# Nanobody mutations against a DUF1858 domain-containing protein

The target is a DUF1858 domain-containing protein from Bacillota.

Target sequence: MKITKDMTIFETIRSHPKAIEVFKSFDMACSGCMAVMDETIEQGARRHGTDLDNLLDELNALFEQEGTV

Starting nanobody, numbered sequentially along the chain: EVQLVESGGGLVQAGGSLRLSCAASGFISGINQMDWYRQAPGKQRVVVASIFSSGFTMYSNSVKGRFTISRDNAKNTVYLQMNSLKPEDTAVYYCAAYRLLRPGGDSIEYWGQGTQVTVSS

Here is the predicted structure of the unmutated complex.
Amino acid sequence: MKITKDMTIFETIRSHPKAIEVFKSFDMACSGCMAVMDETIEQGARRHGTDLDNLLDELNALFEQEGTV
Amino acid sequence: EVQLVESGGGLVQAGGSLRLSCAASGFISGINQMDWYRQAPGKQRVVVASIFSSGFTMYSNSVKGRFTISRDNAKNTVYLQMNSLKPEDTAVYYCAAYRLLRPGGDSIEYWGQGTQVTVSS
């Protein structure tokens, strides 16, 4: 499964629960600042000032590793 | 198998509040997410609130700030506190639970029978 900037954060976490750990490591998942379900990965990265390319690289590394085992 | 039983629906005036409950029973080990969905007459069933096993919550834009999802692990029950209700919130509300079979793959979905919420002006 390939994670793209247009996917929602909600879909990403539902597909792989460990994705929440990646978002937390980029300071995107604090308890009081959670995105709405329709927020895309790109929108979330922009809102938090996160490097989108690095975020996508880590998410895809996570999904690639789990999806091939 | 997992059984989900919703309760707490009813008729309420606009601006009012309701609290929905979803009691889960059966083989609940491995459930990674529980959601509240709603389906208004003639519309698609849509998710409005989710709580993950980590405790992380998410909301649709239409209910953010008005609805709160929470969980009582001792009772295996998930709640939806609905405040500032509007006629547009009128729908059958469904509780759903998910068991993810593999990361990035399919899940088994479990559904309750639904509870009617009607908001009159």

All structures and outcomes here are computed rather than measured, with each mutation judged by how its predicted interface scores.

## Design 1: Phe56Leu

Phe56Leu, in the binder's CDR2, leaves predicted binding essentially unchanged. Phe56 lies against target Ile13, Ile20 and Ala29, whereas the smaller leucine keeps only Ile20. A nonpolar side chain without a ring appears sufficient here. The starting nanobody remains the current lead.

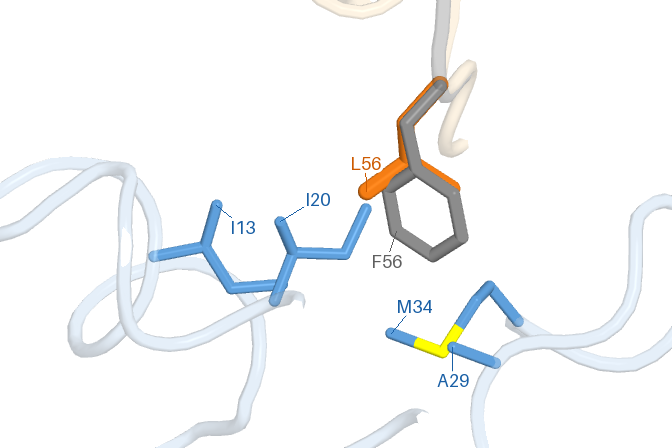
Phe56Leu with target Ile13, Ile20, Ala29 and Met34, showing the old side chain in gray, the new one in orange and target residues in blue. These views use one predicted model apiece and draw its polar contacts as dashes; only those that persist from model to model count as bonds in the text.

## Design 2: Met58Ser and Gly104Tyr

Met58Ser in CDR2 and Gly104Tyr in CDR3 are together predicted to impair binding. In the current lead, Met58 contacts a hydrophobic patch of target Ile9, Phe10, Ala35 and Met37, and Gly104 forms a backbone hydrogen bond with target Ser15. The variant cannot be placed reliably on the target. Serine may leave the patch uncovered, or tyrosine may crowd the loop, but the two effects cannot be separated. Neither mutation is kept.

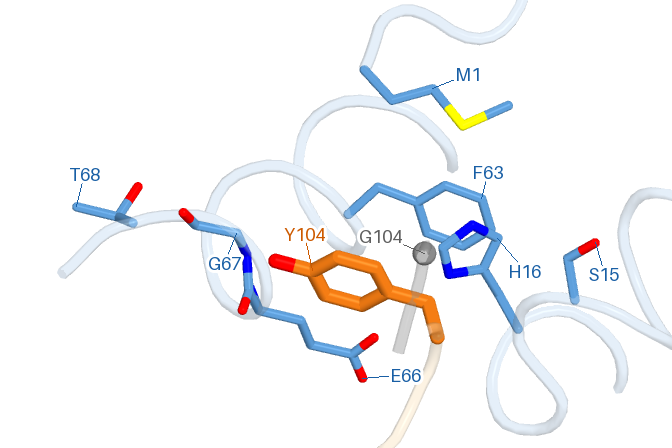
Gly104Tyr with target residues including Ser15, His16, Phe63 and Glu66.

## Design 3: Gln33Val and Phe56Leu

Combining Gln33Val in CDR1 with Phe56Leu is predicted to be harmless, though no improvement. Gln33 rests against target Arg14, which the shorter valine only grazes. Leu56 now reaches target Ile13, Ile20 and Met34. Binder Phe52 and Pro103 pick up target Arg14 and Pro17, respectively, while binder Met58 loses target Ile9. These gains and losses may roughly cancel, and the current lead stands.

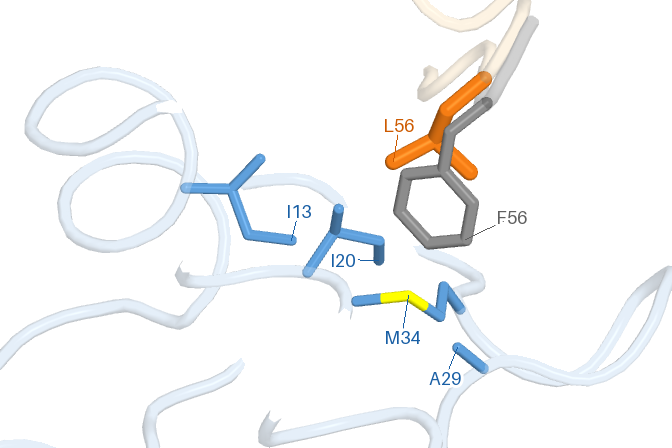
Phe56Leu in the double mutant, with target Ile13, Ile20, Ala29 and Met34.

## Design 4: Thr57Leu and Tyr59Leu

With Thr57Leu and Tyr59Leu, both in CDR2, predicted binding is improved. Thr57 hardly reaches target Met34, but Leu57 packs against it and forms backbone hydrogen bonds with target Cys33 and Ala35. Leu59 keeps the tyrosine's backbone bond to target Met37, adds one to Ala35, and also contacts Met34.

Nearby, binder Gly55 gains a backbone bond with target Gly32, binder Phe56 reaches target Cys33, and binder Phe52 trades target Phe10 for Ile20. The pattern suggests that CDR2 now pairs with the target's short strand as in a β-sheet, with the leucines providing nonpolar contact for its methionine. The gain belongs to the pair, and both mutations enter the current lead.

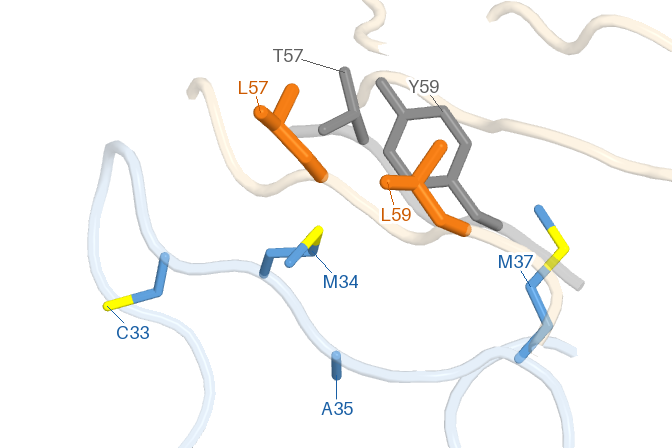
Thr57Leu and Tyr59Leu with target Cys33, Met34, Ala35 and Met37.

## Design 5: Ser50Tyr

The modelled interface deteriorates sharply with Ser50Tyr in CDR2. Ser50 sits just within reach of target Phe10 and Met37, and the tyrosine variant has no dependable predicted arrangement. Although an aromatic ring might seem suited to those hydrophobic neighbours, there is probably too little room for it. Serine stays.

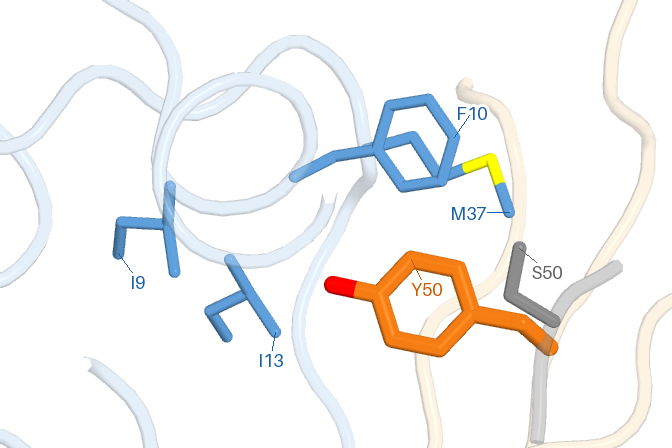
Ser50Tyr with target Ile9, Phe10, Ile13 and Met37.

## Design 6: Gly55Ile

Gly55Ile in CDR2 is predicted to be harmful. The backbone of Gly55 hydrogen-bonds to that of target Gly32, and with isoleucine the binder's placement becomes uncertain. Glycine can adopt backbone angles that are difficult for a β-branched residue, so the mutation may distort the turn leading into the paired strand. It is dropped.

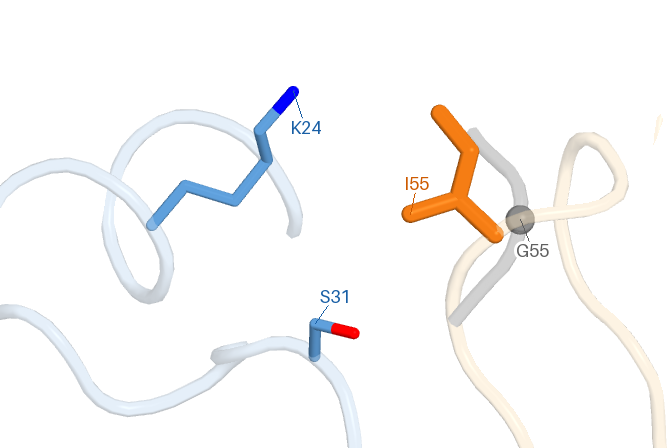
Gly55Ile with target Lys24 and Ser31.

## Design 7: Ser54Glu

Predicted binding is about the same after Ser54Glu in CDR2. Ser54 only brushes target Ile20 and Ser31, while Glu54 makes a backbone hydrogen bond to Ser31. That bond brings no evident benefit, although the position seems to have room for a longer, charged side chain. The current lead keeps serine.

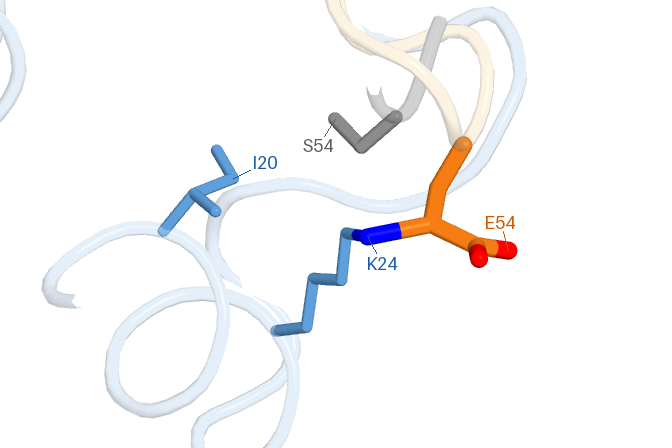
Ser54Glu with target Ile20 and Lys24.

## Design 8: Pro103Ile

Pro103Ile in CDR3 is predicted to improve binding. Proline contacts target Glu66, whereas isoleucine lies against target His16, Phe63 and Gln65 and forms a backbone hydrogen bond with Gly67. Binder Leu101 gains a backbone bond with target Val69, and binder Leu100 exchanges target Pro17 for Ser15 and Val69.

Replacing proline frees the backbone and restores an amide hydrogen, which plausibly helps CDR3 align with the target's C-terminal tail. This design becomes the current lead.

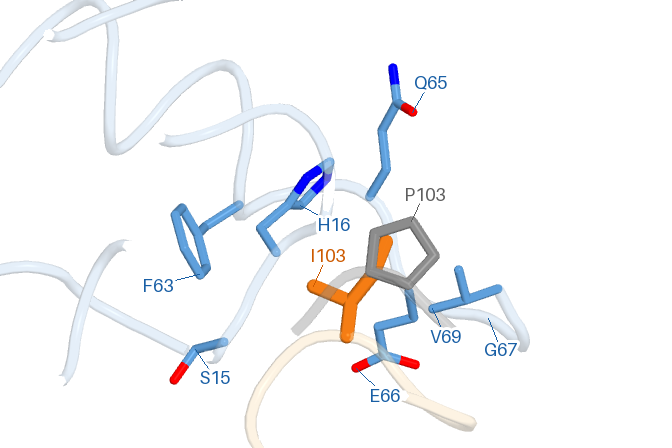
Pro103Ile with target residues including His16, Phe63, Gln65, Glu66 and Gly67.

## Design 9: Ser50Trp and Leu100Gln

Ser50Trp in CDR2 with Leu100Gln in CDR3 greatly reduces predicted binding. In the current lead, Ser50 lightly touches target Phe10 and Met37, and Leu100 packs against target Ser15, His16 and Val69. No trustworthy complex emerges for the variant. Crowding at position 50 would agree with Design 5, though polar glutamine may also weaken the CDR3 packing. Both mutations are discarded.

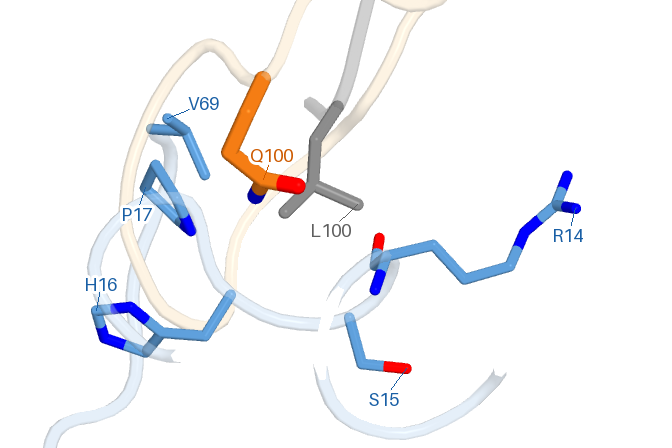
Leu100Gln, laid onto the earlier design's pose, with target Arg14, Ser15, His16, Pro17 and Val69.

## Design 10: Tyr98Leu

The CDR3 mutation Tyr98Leu is inferior by the score. Tyr98 both packs against target Arg14 and hydrogen-bonds to it, and leucine preserves only the packing. In CDR2, binder Gly55 and Leu57 lose their backbone bonds to target Gly32 and Cys33. New contacts, including a bond from binder Asn61 to target Asp38, do not compensate. The tyrosine may help hold the whole binder in register, and it is retained.

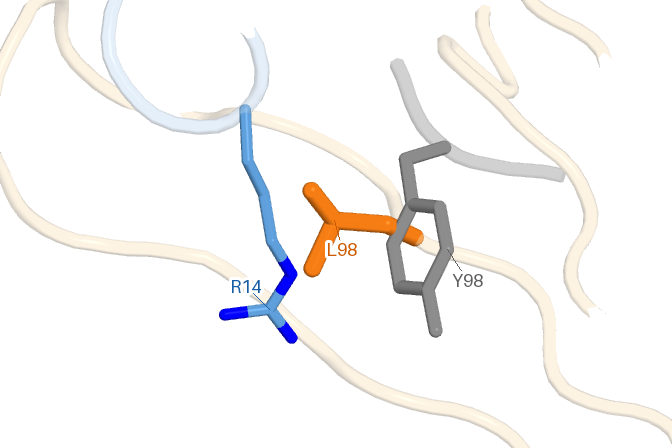
Tyr98Leu with target Arg14.

## Design 11: Met58Leu

Met58Leu in CDR2 reduces predicted binding. Leucine maintains the contacts with target Phe10, Ala35 and Met37 but loses Ile9. Methionine's longer, unbranched chain probably fits deeper into this patch, so hydrophobic character alone seems insufficient. Design 3 loses the same contact without a net penalty, which suggests that overall shape matters too. Met58 stays.

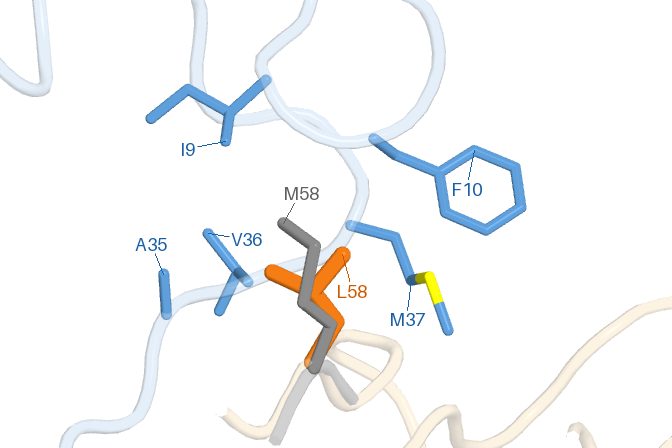
Met58Leu with target Ile9, Phe10, Ala35, Val36 and Met37.

## Design 12: Leu59Tyr

Restoring the starting residue with Leu59Tyr is predicted to impair binding. Tyrosine makes the same contacts as leucine, packing against target Met34 and bonding to the backbone of Ala35 and Met37. The differences lie further along CDR2: Gly55 loses its bond to target Gly32, Phe56 loses target Cys33, and Phe52 shifts from target Ile20 to Arg14.

The larger ring may nudge the far end of the paired segment out of position. This reversal shows that Leu59 contributes in its own right, and the current lead keeps it.

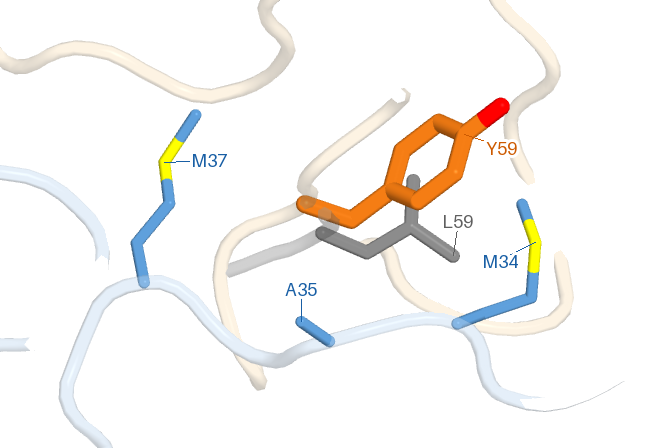
Leu59Tyr with target Met34, Ala35 and Met37.

## Design 13: Gln33Ser

Gln33Ser in CDR1 is superior by the score. In the current lead, Gln33 makes only glancing contact with target Phe10 and Arg14, and serine just skims Arg14. Binder Ile103 also loses target Phe63. The contacts do not explain the gain, though a small polar residue may be easier to accommodate beside the arginine. Ser33 is carried forward.

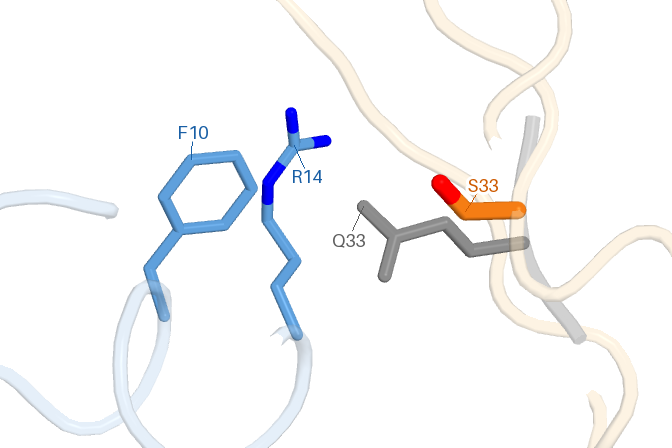
Gln33Ser with target Phe10 and Arg14.

## Design 14: Asp35Asn and Glu109Asp

The modelled interface improves when Asp35Asn in CDR1 is combined with Glu109Asp in CDR3. Both original residues form salt bridges with target Arg14, and both replacements scarcely touch it. One mutation removes a charge, and the other shortens a charged side chain.

The contacts give no clear reason for the improvement. Burying charged groups costs favorable interactions with water, so these bridges may be worth less than they appear. The pair joins the current lead, with neither mutation credited separately.

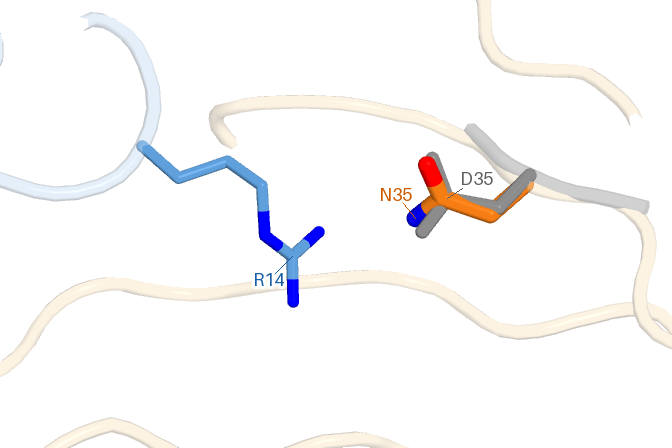
Asp35Asn with target Arg14.

## Design 15: Leu59Pro and Tyr98Phe

Together, Leu59Pro in CDR2 and Tyr98Phe in CDR3 are predicted to be harmful. Pro59 still contacts target Met34 and bonds to Met37, but the bond to Ala35 disappears, as expected for a residue with no amide hydrogen. Phe98 still rests on target Arg14 but lacks the hydroxyl to bond with its backbone. Either missing bond could account for the decline, and neither mutation is adopted.

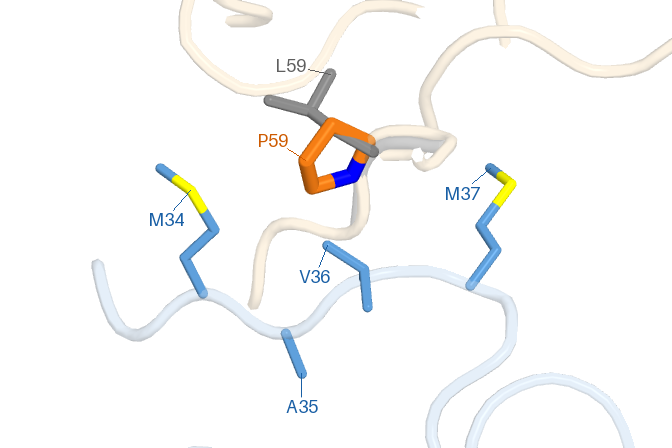
Leu59Pro with target Met34, Ala35, Val36 and Met37.

## Design 16: Leu57Ile

Predicted binding is reduced by Leu57Ile in CDR2. Leucine packs against target Met34 and makes backbone bonds with Cys33 and Ala35, while its isomer merely grazes the latter two. Binder Ser54 and Gly55 also lose their bonds to target Ser31 and Gly32, although binder Ser50 gains contact with target Phe10.

Isoleucine, like the original threonine, branches next to the backbone, which may obstruct close pairing at this site. The current lead is unchanged.

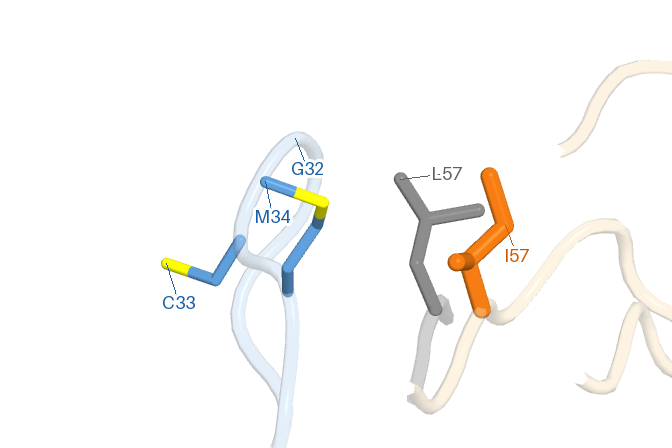
Leu57Ile with target Gly32, Cys33 and Met34.

## Design 17: Ser54Ala and Tyr98Phe

Ser54Ala in CDR2 combined with Tyr98Phe in CDR3 is far inferior by the score. In the current lead, Ser54 packs against target Ile20 and has a backbone bond to Ser31, whereas alanine makes no consistent contact. Phe98 again keeps its packing against target Arg14 without the hydrogen bond.

Binder Gly55, Phe56 and Leu57 lose contacts with target Gly32 and Cys33, while binder Ser60 and Asn61 gain them with target Met37 and Asp38. This suggests that one end of the paired segment peels away. Neither mutation is tested alone, so their shares are unknown, and both are dropped.

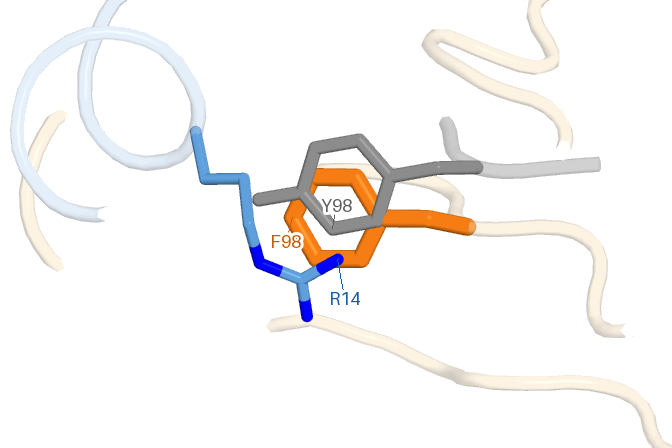
Tyr98Phe with target Arg14.

## The resulting nanobody

Design 14 is the best overall. It carries Gln33Ser, Asp35Asn, Thr57Leu, Tyr59Leu, Pro103Ile and Glu109Asp. Its predicted binding is greatly improved over the start, and its interface is modelled with confidence.

Final sequence: EVQLVESGGGLVQAGGSLRLSCAASGFISGINSMNWYRQAPGKQRVVVASIFSSGFLMLSNSVKGRFTISRDNAKNTVYLQMNSLKPEDTAVYYCAAYRLLRIGGDSIDYWGQGTQVTVSS

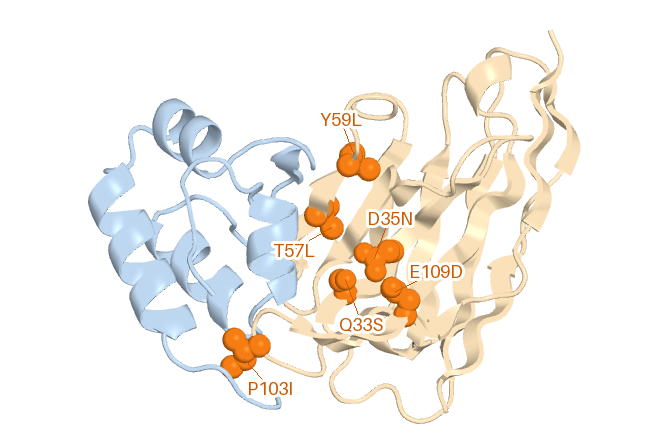
The final complex, with the target in pale blue, the binder in pale orange and side chains that differ from the start as orange spheres.

## What this target wants from a binder

The predictions favor a CDR2 whose backbone pairs with the target from Gly32 to Met37. On the binder, that means glycine at 55 and leucines at 57 and 59, both against target Met34. Between them, methionine at 58 covers target Ile9, Phe10, Ala35 and Met37. Binder Val47, Phe52 and Phe56 extend the hydrophobic contact, with leucine tolerated at 56 in the starting background.

In CDR3, the predictions favor tyrosine at 98 for packing and hydrogen bonding with target Arg14. They also prefer isoleucine to proline at 103, where it joins binder Leu100 and Leu101 in engaging the target's tail. Near target Arg14, they favor a small serine at binder position 33, and the Asn35 and Asp109 pair over the original salt bridges.

The single changes to avoid, by these predictions, are a bulky aromatic at 50, isoleucine at 55 or 57, leucine at 58 or 98, and tyrosine at 59. Ala54, Ser58, Pro59, Phe98, Gln100 and Tyr104 appear only in unfavorable pairs, so the evidence against each is less certain.